Researcher: How does a nanobody grip a surface where acidic side chains, costly to strip of water, sit beside histidines and exposed backbone? The target is a HicB-like antitoxin domain-containing protein from the Bacteroidota/Chlorobiota group.

Target sequence: MQNMFTFKIEPDEGEFHSWIPELPGCHTHGKTVAEAMQNLKDAMRLYLEVELEKNIAEQALEFVA

Starting nanobody: QVQLVETGGGLVQAGGSLRLSCAASGRISSIRRFAWFRQAPGTEREFVALIIGGGSPHYADSVKGRFVISRDNDKNMAYLQMNSLKSEDTAIYYCGASVRRSRGPLIIEEALDYWGQGTQVTVSS

In silico complex, binder last:
């Protein structure tokens, strides 16, 4: 399965900041690289689930209206 | 424990510039990150920019190249320089800040512990 998102990470004052540039506001952090990357995967999943639910609801409203 | 106050909003013509300031007071030594969000009437609040503790800035695509976030740790200020303003930039702009302690895998909006009351930016065409 091909992933179209870019996972980025940088050090930040004794911990790590991680983000996905293609998803505005999908930024998180962790005390280690492994934690910051795991947190980012979890944040991405939640972000995409919310965005999908919004898109489905808006399309359903357009068809009913 | 932390209060954030935004200033610098106002009315400006399209193509113009404004500089927003976010002043932090209280127990400010715990602040790690500052972010700017904005909300126009009838829309959800959207991410604009983030500056992390080490100073790296991050932007939404809609403002990249036009807005510059910065911070002054000695004064506990965050700034948003907004250039080449468009009518779609009209919104209430909110400053947010987070502390060092993580609350799990949160996106930035949910990770901000403190929010200001907002400052209005209106861009006339």
């Amino acid at each position: 399965m091909q992933n179209m998102f870019t996972f980025k990470i940088e050090p930040d004052e004794g911990e790590f900041h991680s983000w996905i540039p293609e998803l505005p506001g999908c930024h998180t952090h962790g005390k280690t690289v492994a934690e910051a990357m795991q947190n980012l995967k979890d944040a991405m999943r939640l972000y995409l689930e919310v965005e999908l639910e919004k898109n489905i609801a808006e399309q359903a409203l357009e068809f009913v209206a | 424990q932390v209060q954030l106050v935004e200033t610098g909003g106002g009315l400006v013509q399209a193509g113009g510039s404004l500089r927003l300031s976010c002043a932090a007071s209280g127990r400010i030594s715990s602040i790690r990150r500052f972010a700017w969000f904005r909300q126009a009437p009838g829309t959800e609040r959207e991410f604009v920019a983030l500056i992390i503790g080490g100073g790296s800035p991050h932007y939404a695509d809609s403002v990249k190249g036009r807005f510059v976030i910065s911070r002054d740790n000695d004064k506990n200020m965050a700034y948003l320089q907004m250039n080449s303003l468009k009518s779609e930039d009209t919104a209430i702009y909110y400053c947010g800040a987070s502390v060092r302690r993580s609350r799990g895998p949160l996106i930035i909006e949910e990770a901000l512990d403190y929010w200001g009351q907002g400052t209005q930016v209106t861009v006339s065409s």

Modeller: It needs to replace that water with polar partners and a close fit. All structures and outcomes here are computed, with no experimental support. Numbering is sequential along each chain, not by an antibody scheme.

Researcher: In CDR2, the Gly53 backbone hydrogen-bonds to target Asp12. Can I order G53L without worrying about losing binding?

Modeller: Yes, predicted binding holds steady, though the starting design remains the running best. Leucine trades that bond for packing against target Glu13, and binder Leu106 loses its bond to target Thr28. Gains and losses may cancel.

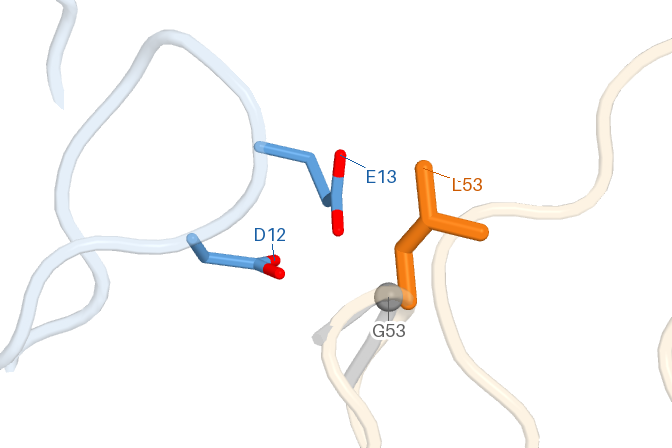
G53L beside target Asp12 and Glu13, with the old residue gray, the new one orange and the target's residues blue. In every panel, a dashed line is a polar contact in that particular model; the text goes by what most predictions agree on, which may be fewer bonds.

Researcher: The backbone of neighbouring Gly54 also bonds to target Asp12. What happens to affinity with G54H?

Modeller: Predicted affinity falls. No reliable bound arrangement emerges, so crowding by the ring is only a guess.

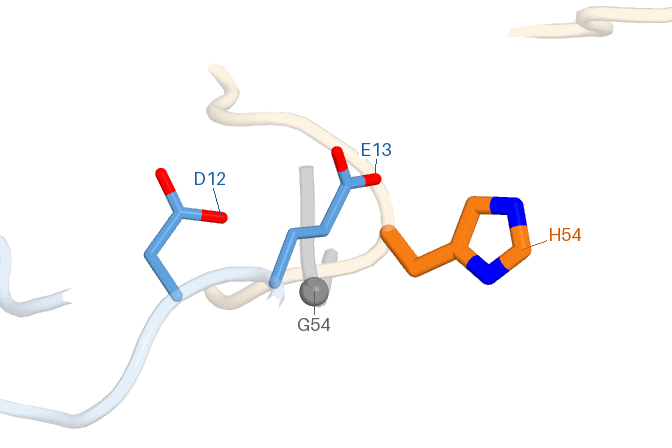
G54H near target Asp12 and Glu13.

Researcher: Binder Ser56 hydrogen-bonds to target Glu10, while Arg100 and Gly104 in CDR3 graze target Glu13 and Thr28, respectively. Does S56G+R100S+G104D reduce binding?

Modeller: Yes, predicted binding drops sharply, and the binder's placement is uncertain. Removing a hydroxyl and shifting the charge negative may both suit this acidic surface poorly.

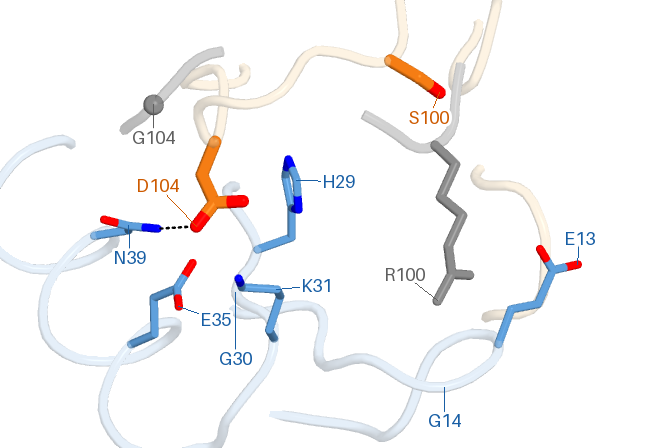
G104D and R100S, with target residues including Glu13, His29 and Asn39.

Researcher: Ile52 in CDR2 rests against target Glu10, Asp12 and His17. Is I52Y safe to order?

Modeller: No, binding is expected to drop. The new contacts cannot be assigned, but tyrosine may be too large for that space.

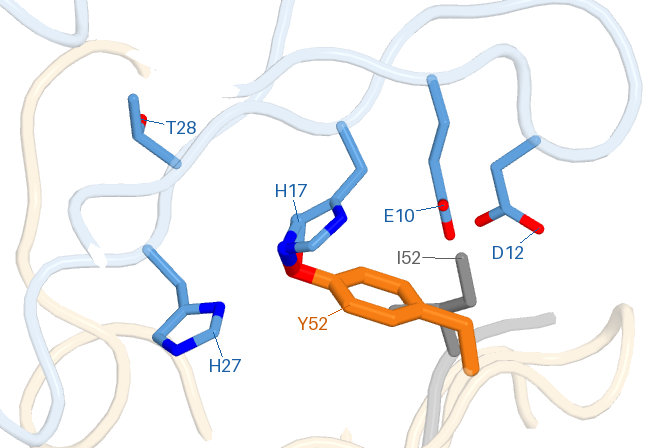
I52Y among target Glu10, Asp12 and His17.

Researcher: Binder Ile52 still has that packing, while Arg101 and Ser102 in CDR3 lack steady partners. What does I52L+R101N+S102P do to affinity?

Modeller: Predicted affinity rises, and this becomes the running best. Leu52 lies against target Asp12 and His17, Asn101 hydrogen-bonds to target Glu15 and His29, and Pro102 leans on that same histidine. These contacts may outweigh the loss of binder Arg32's salt bridges and Gly53's backbone bond, though no single mutation can take the credit.

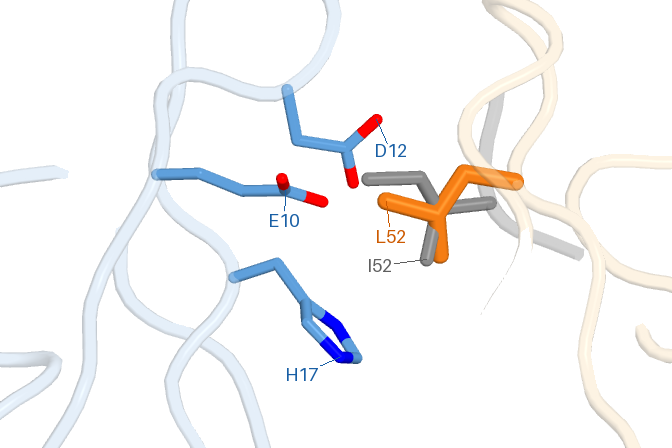
I52L with target Glu10, Asp12 and His17.

Researcher: Arg33 in CDR1 now forms a salt bridge with target Asp12 and a hydrogen bond with target His29. Does R33Y reduce binding?

Modeller: Yes, the predicted loss is large. Tyrosine finds no steady partner, and binder Asn101 and Pro102 change their hold on target His29. Arginine probably both offsets the acid's charge and helps organize neighbouring contacts.

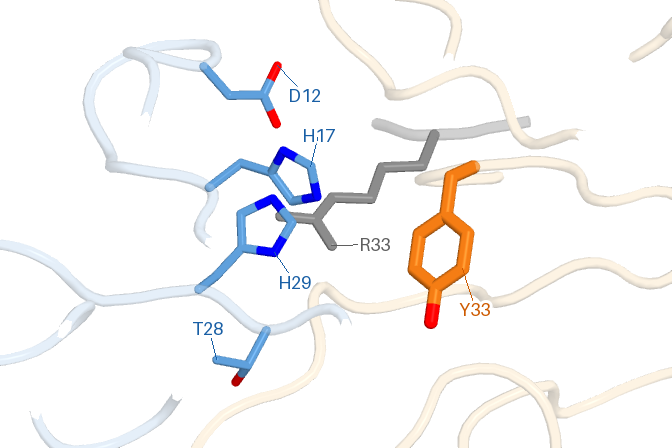
R33Y near target Asp12, His17, Thr28 and His29.

Researcher: Binder Arg33 and Leu52 both meet target Asp12, and Pro105 sits against the target helix at Asn39, Asp42 and Ala43. Can I order R33S+L52T+P105M without losing binding?

Modeller: No, expect a steep drop. The modelled binder shifts: Thr52 bonds to target Asp12, but Ser33 has no stable contact, Met105 leaves the helix and Asn101 loses its hydrogen bonds. Several supports seem to fail together.

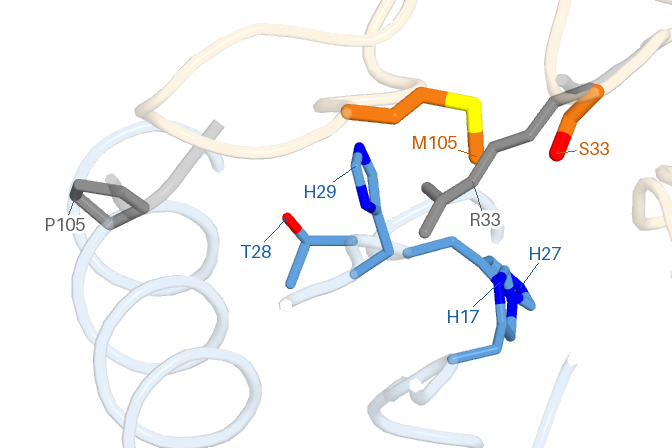
P105M and R33S near target His17, His27, Thr28 and His29, with the old binder laid onto the new pose.

Researcher: Arg32 in CDR1 only brushes target Glu13. What happens to affinity with R32N?

Modeller: Predicted affinity holds, and the running best is unchanged. Asparagine brushes the same residue, suggesting that this position now contributes little.

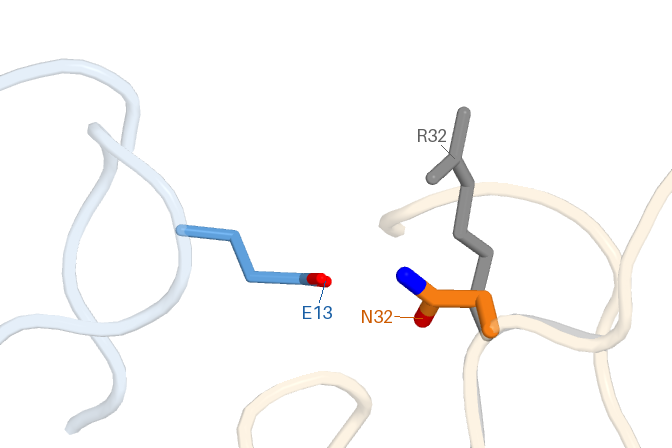
R32N beside target Glu13.

Researcher: Binder Asn101 bonds to target Glu15 and His29. Binder Gly54 skims target Glu13, and Gly104 skims target Thr28, His29 and Asn39. Does G54T+N101Y+G104K reduce binding?

Modeller: No, computed binding holds, but these mutations are not carried forward. Tyr101 hydrogen-bonds to target Asp12 and Glu13 and stays against His29, perhaps replacing what asparagine supplies. The threonine and lysine make only glancing contact.

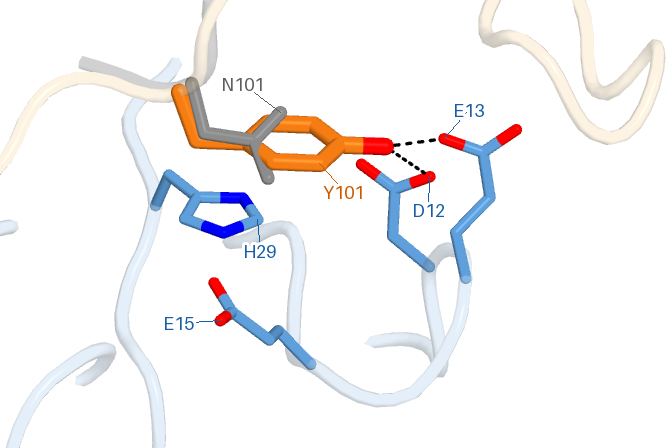
N101Y with target Asp12, Glu13, Glu15 and His29.

Researcher: Binder Leu50 rests on target His27, Ser56 bonds to target Glu10, and Ile108 both packs and pairs backbones with target Gly25 and His27. Can I safely order L50S+S56H+I108F?

Modeller: No, predicted binding is far weaker, with no dependable picture of the complex. Changing side-chain size at these close contacts may spoil the fit, but their effects cannot be separated.

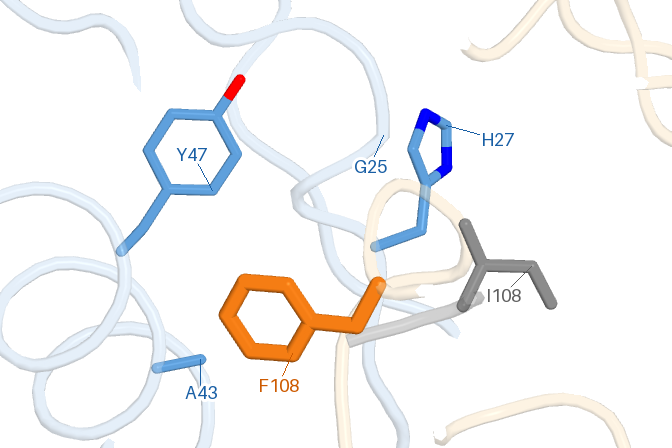
I108F near target Gly25, His27, Ala43 and Tyr47, with the variant laid onto the earlier pose.

Researcher: Binder Arg33 bridges to target Asp12, Gly53 grazes target Glu13, and Pro102 leans on target His29. How does affinity respond to R33H+G53K+P102Q?

Modeller: Predicted affinity falls sharply. Lys53 settles against target Glu13, but binder His33 and Gln102 scarcely reach the target. Losing the arginine is a plausible cause, given R33Y, though this round does not isolate it.

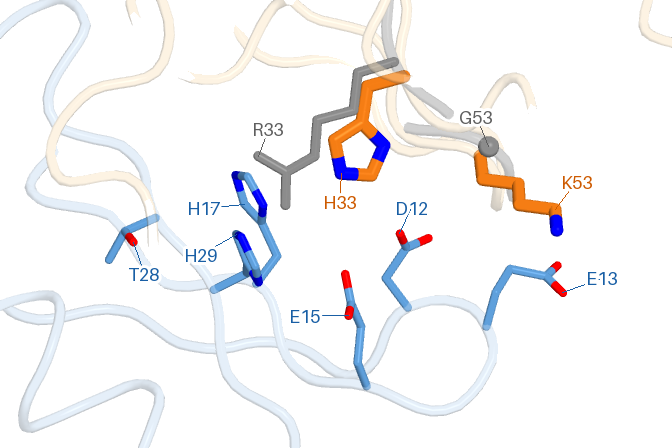
R33H and G53K, with target residues including Asp12, Glu13 and His29.

Researcher: Binder Arg103 bridges to target Glu15 while lying against the like-charged target Lys31. Binder Gly53 grazes target Glu13, and Pro105 meets the target helix. Does G53D+R103L+P105S reduce binding?

Modeller: Yes, modelled binding drops greatly, and the new contacts are uncertain. Adding an acid beside acids, removing a salt bridge and giving up proline's packing could each contribute.

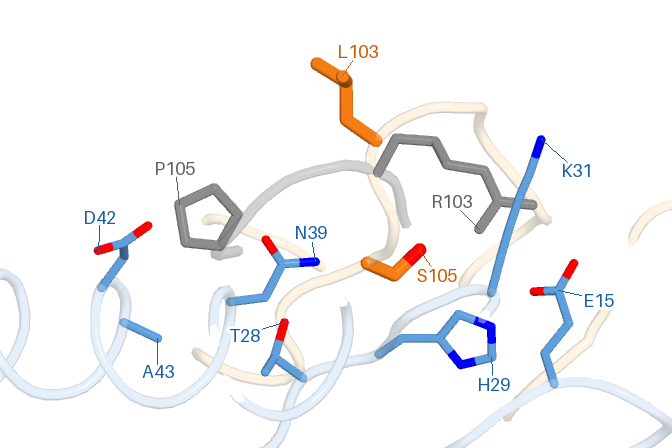
P105S and R103L near target Glu15, Lys31, Asn39 and Asp42, with the variant laid onto the earlier pose.

Researcher: Binder Arg32 brushes target Glu13, the Leu106 backbone bonds to target Thr28, and Ile107 rests on target Cys26. Can I order R32Y+L106G+I107M without worry?

Modeller: No, a large loss is predicted, and the binder cannot be placed reliably. Glycine and methionine are more flexible than the residues they replace, which might loosen the CDR3 stretch that follows the target's backbone.

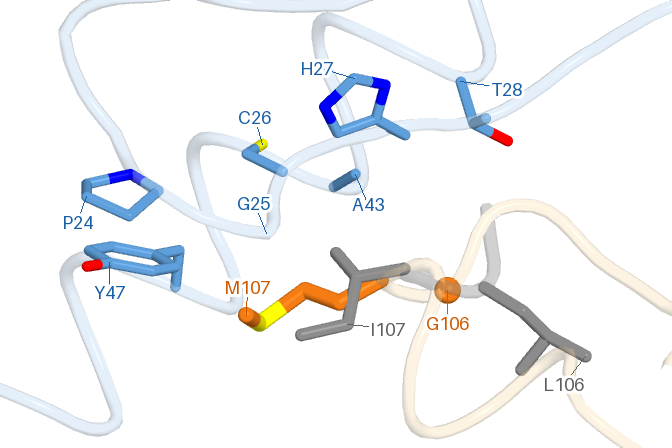
I107M and L106G, with target residues including Cys26, His27 and Thr28.

Researcher: Binder Gly53 still only grazes target Glu13. What happens to affinity with G53R?

Modeller: Predicted affinity rises, and G53R joins the running best. Arginine lies along target Glu13 and forms a salt bridge with it. Leucine packs there without benefit in the starting design, so charge probably matters. The earlier lysine makes no such bridge, and its companion mutations obscure its effect.

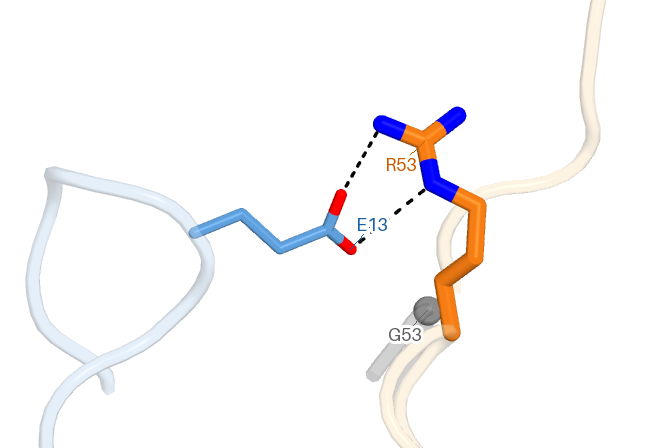
G53R beside target Glu13.

Researcher: Leu50 in CDR2 rests on target His27. Does L50H reduce binding?

Modeller: Yes, predicted binding weakens, although histidine packs against and hydrogen-bonds to target His17 and His27. The contacts do not explain the loss; burying a polar ring may cost more than the bonds repay.

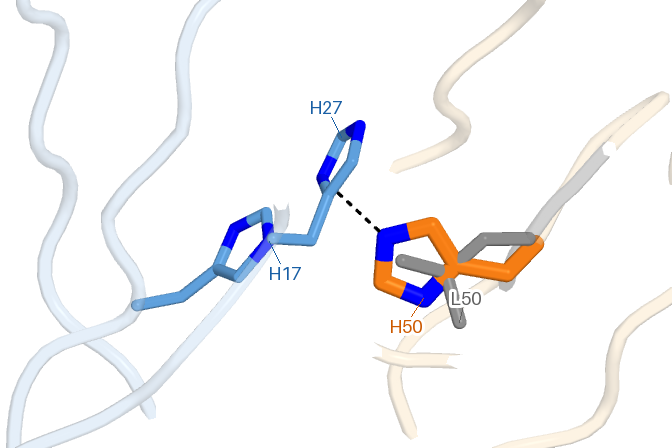
L50H with target His17 and His27.

Researcher: Ile107 in CDR3 sits against target Cys26. Can I order I107L without losing binding?

Modeller: No, binding is predicted to drop. Leucine keeps that contact and also reaches target Ala43 and Tyr47, so the contacts offer no explanation. Isoleucine's branch near the backbone may better support an extended chain.

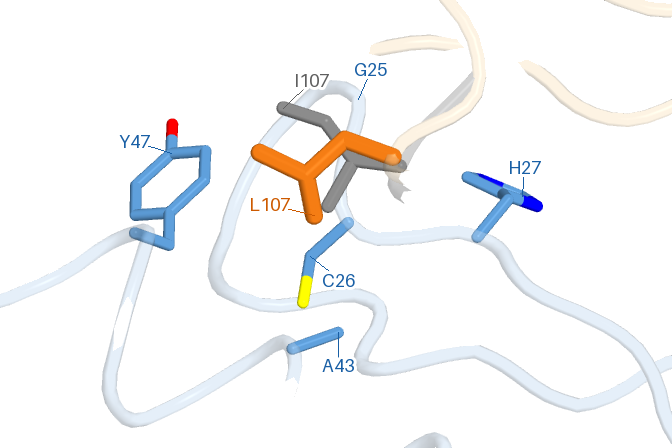
I107L, with target residues including Cys26, Ala43 and Tyr47.

Researcher: Binder Asn101 bonds to target Glu15 and His29, Pro102 leans on that histidine, and Ile107 meets target Cys26. What does N101R+P102S+I107G do to affinity?

Modeller: Computed affinity falls steeply. Ser102 still touches target His29, but Arg101 loses the hydrogen bonds and approaches the positive target Lys31, while Gly107 gives up the packing. Repulsion and a looser fit may combine.

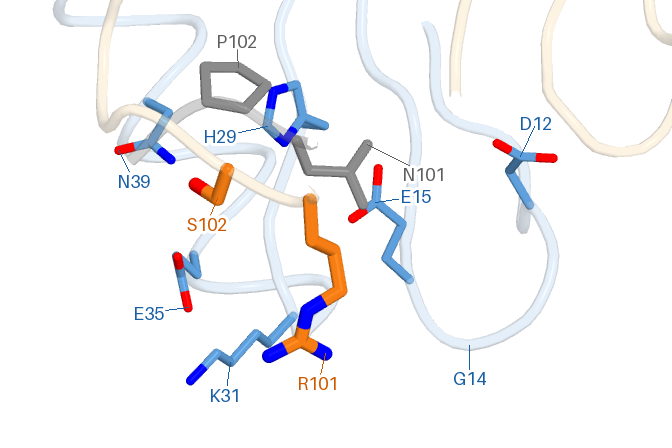
N101R and P102S, with target residues including Glu15, His29 and Lys31.

Researcher: Binder Leu52 lies against target Asp12 and His17. Does L52N reduce binding?

Modeller: Yes, predicted binding declines. Asparagine exchanges that packing for hydrogen bonds to target Glu10 and His17. Together with I52Y, this suggests a preference for a medium-sized nonpolar side chain, despite the polar surroundings.

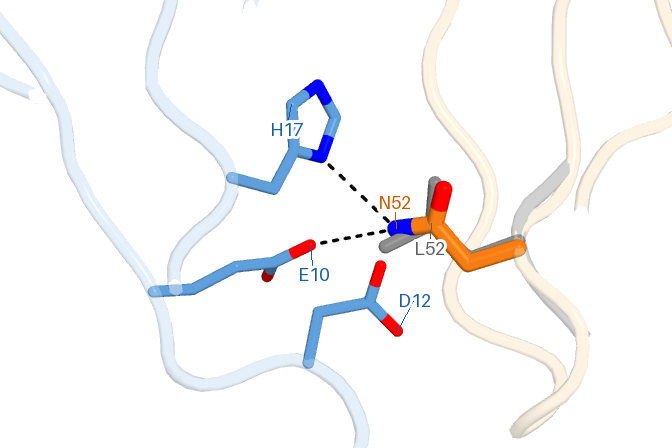
L52N with target Glu10, Asp12 and His17.

Researcher: Which design is best overall?

Modeller: The one carrying I52L+G53R+R101N+S102P. Its predicted binding is far better than the starting design's, with moderate confidence in the modelled interface.

Final sequence: QVQLVETGGGLVQAGGSLRLSCAASGRISSIRRFAWFRQAPGTEREFVALILRGGSPHYADSVKGRFVISRDNDKNMAYLQMNSLKSEDTAIYYCGASVRNPRGPLIIEEALDYWGQGTQVTVSS

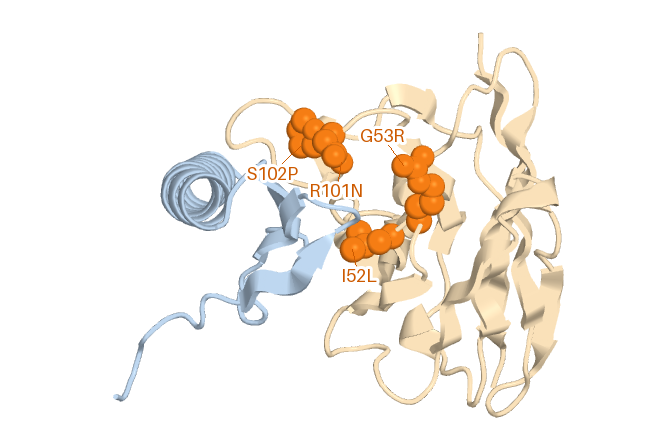
The whole final complex, with the target pale blue, the binder pale orange and the side chains that differ from the start as orange spheres.

Researcher: What does this target want from a binder?

Modeller: In CDR2, the predictions favor Arg53 opposite target Glu13, and aliphatic side chains at 50 and 52 against target His27 and His17. Binder Ser56 and His58 supply hydrogen bonds to target Glu10.

In CDR3, they favor a hydrogen-bonding side chain at 101 together with Pro102 at target His29, Pro105 against the helix, and Ile107 on target Cys26, flanked by backbone bonds from binder Leu106 and Ile108. Much of that evidence comes from combined mutations. In the framework, Glu44 bridges to target Lys54 and Phe47 covers target Pro24 and Gly25, though neither is varied.

The predictions argue against replacing binder Arg33, even though it is not among the final design's steady contacts. They also disfavor histidine at 50 or 54, bulky or polar residues at 52, and combinations that add acids or put glycine at 106 or 107. Extra contacts alone do not ensure better predicted binding.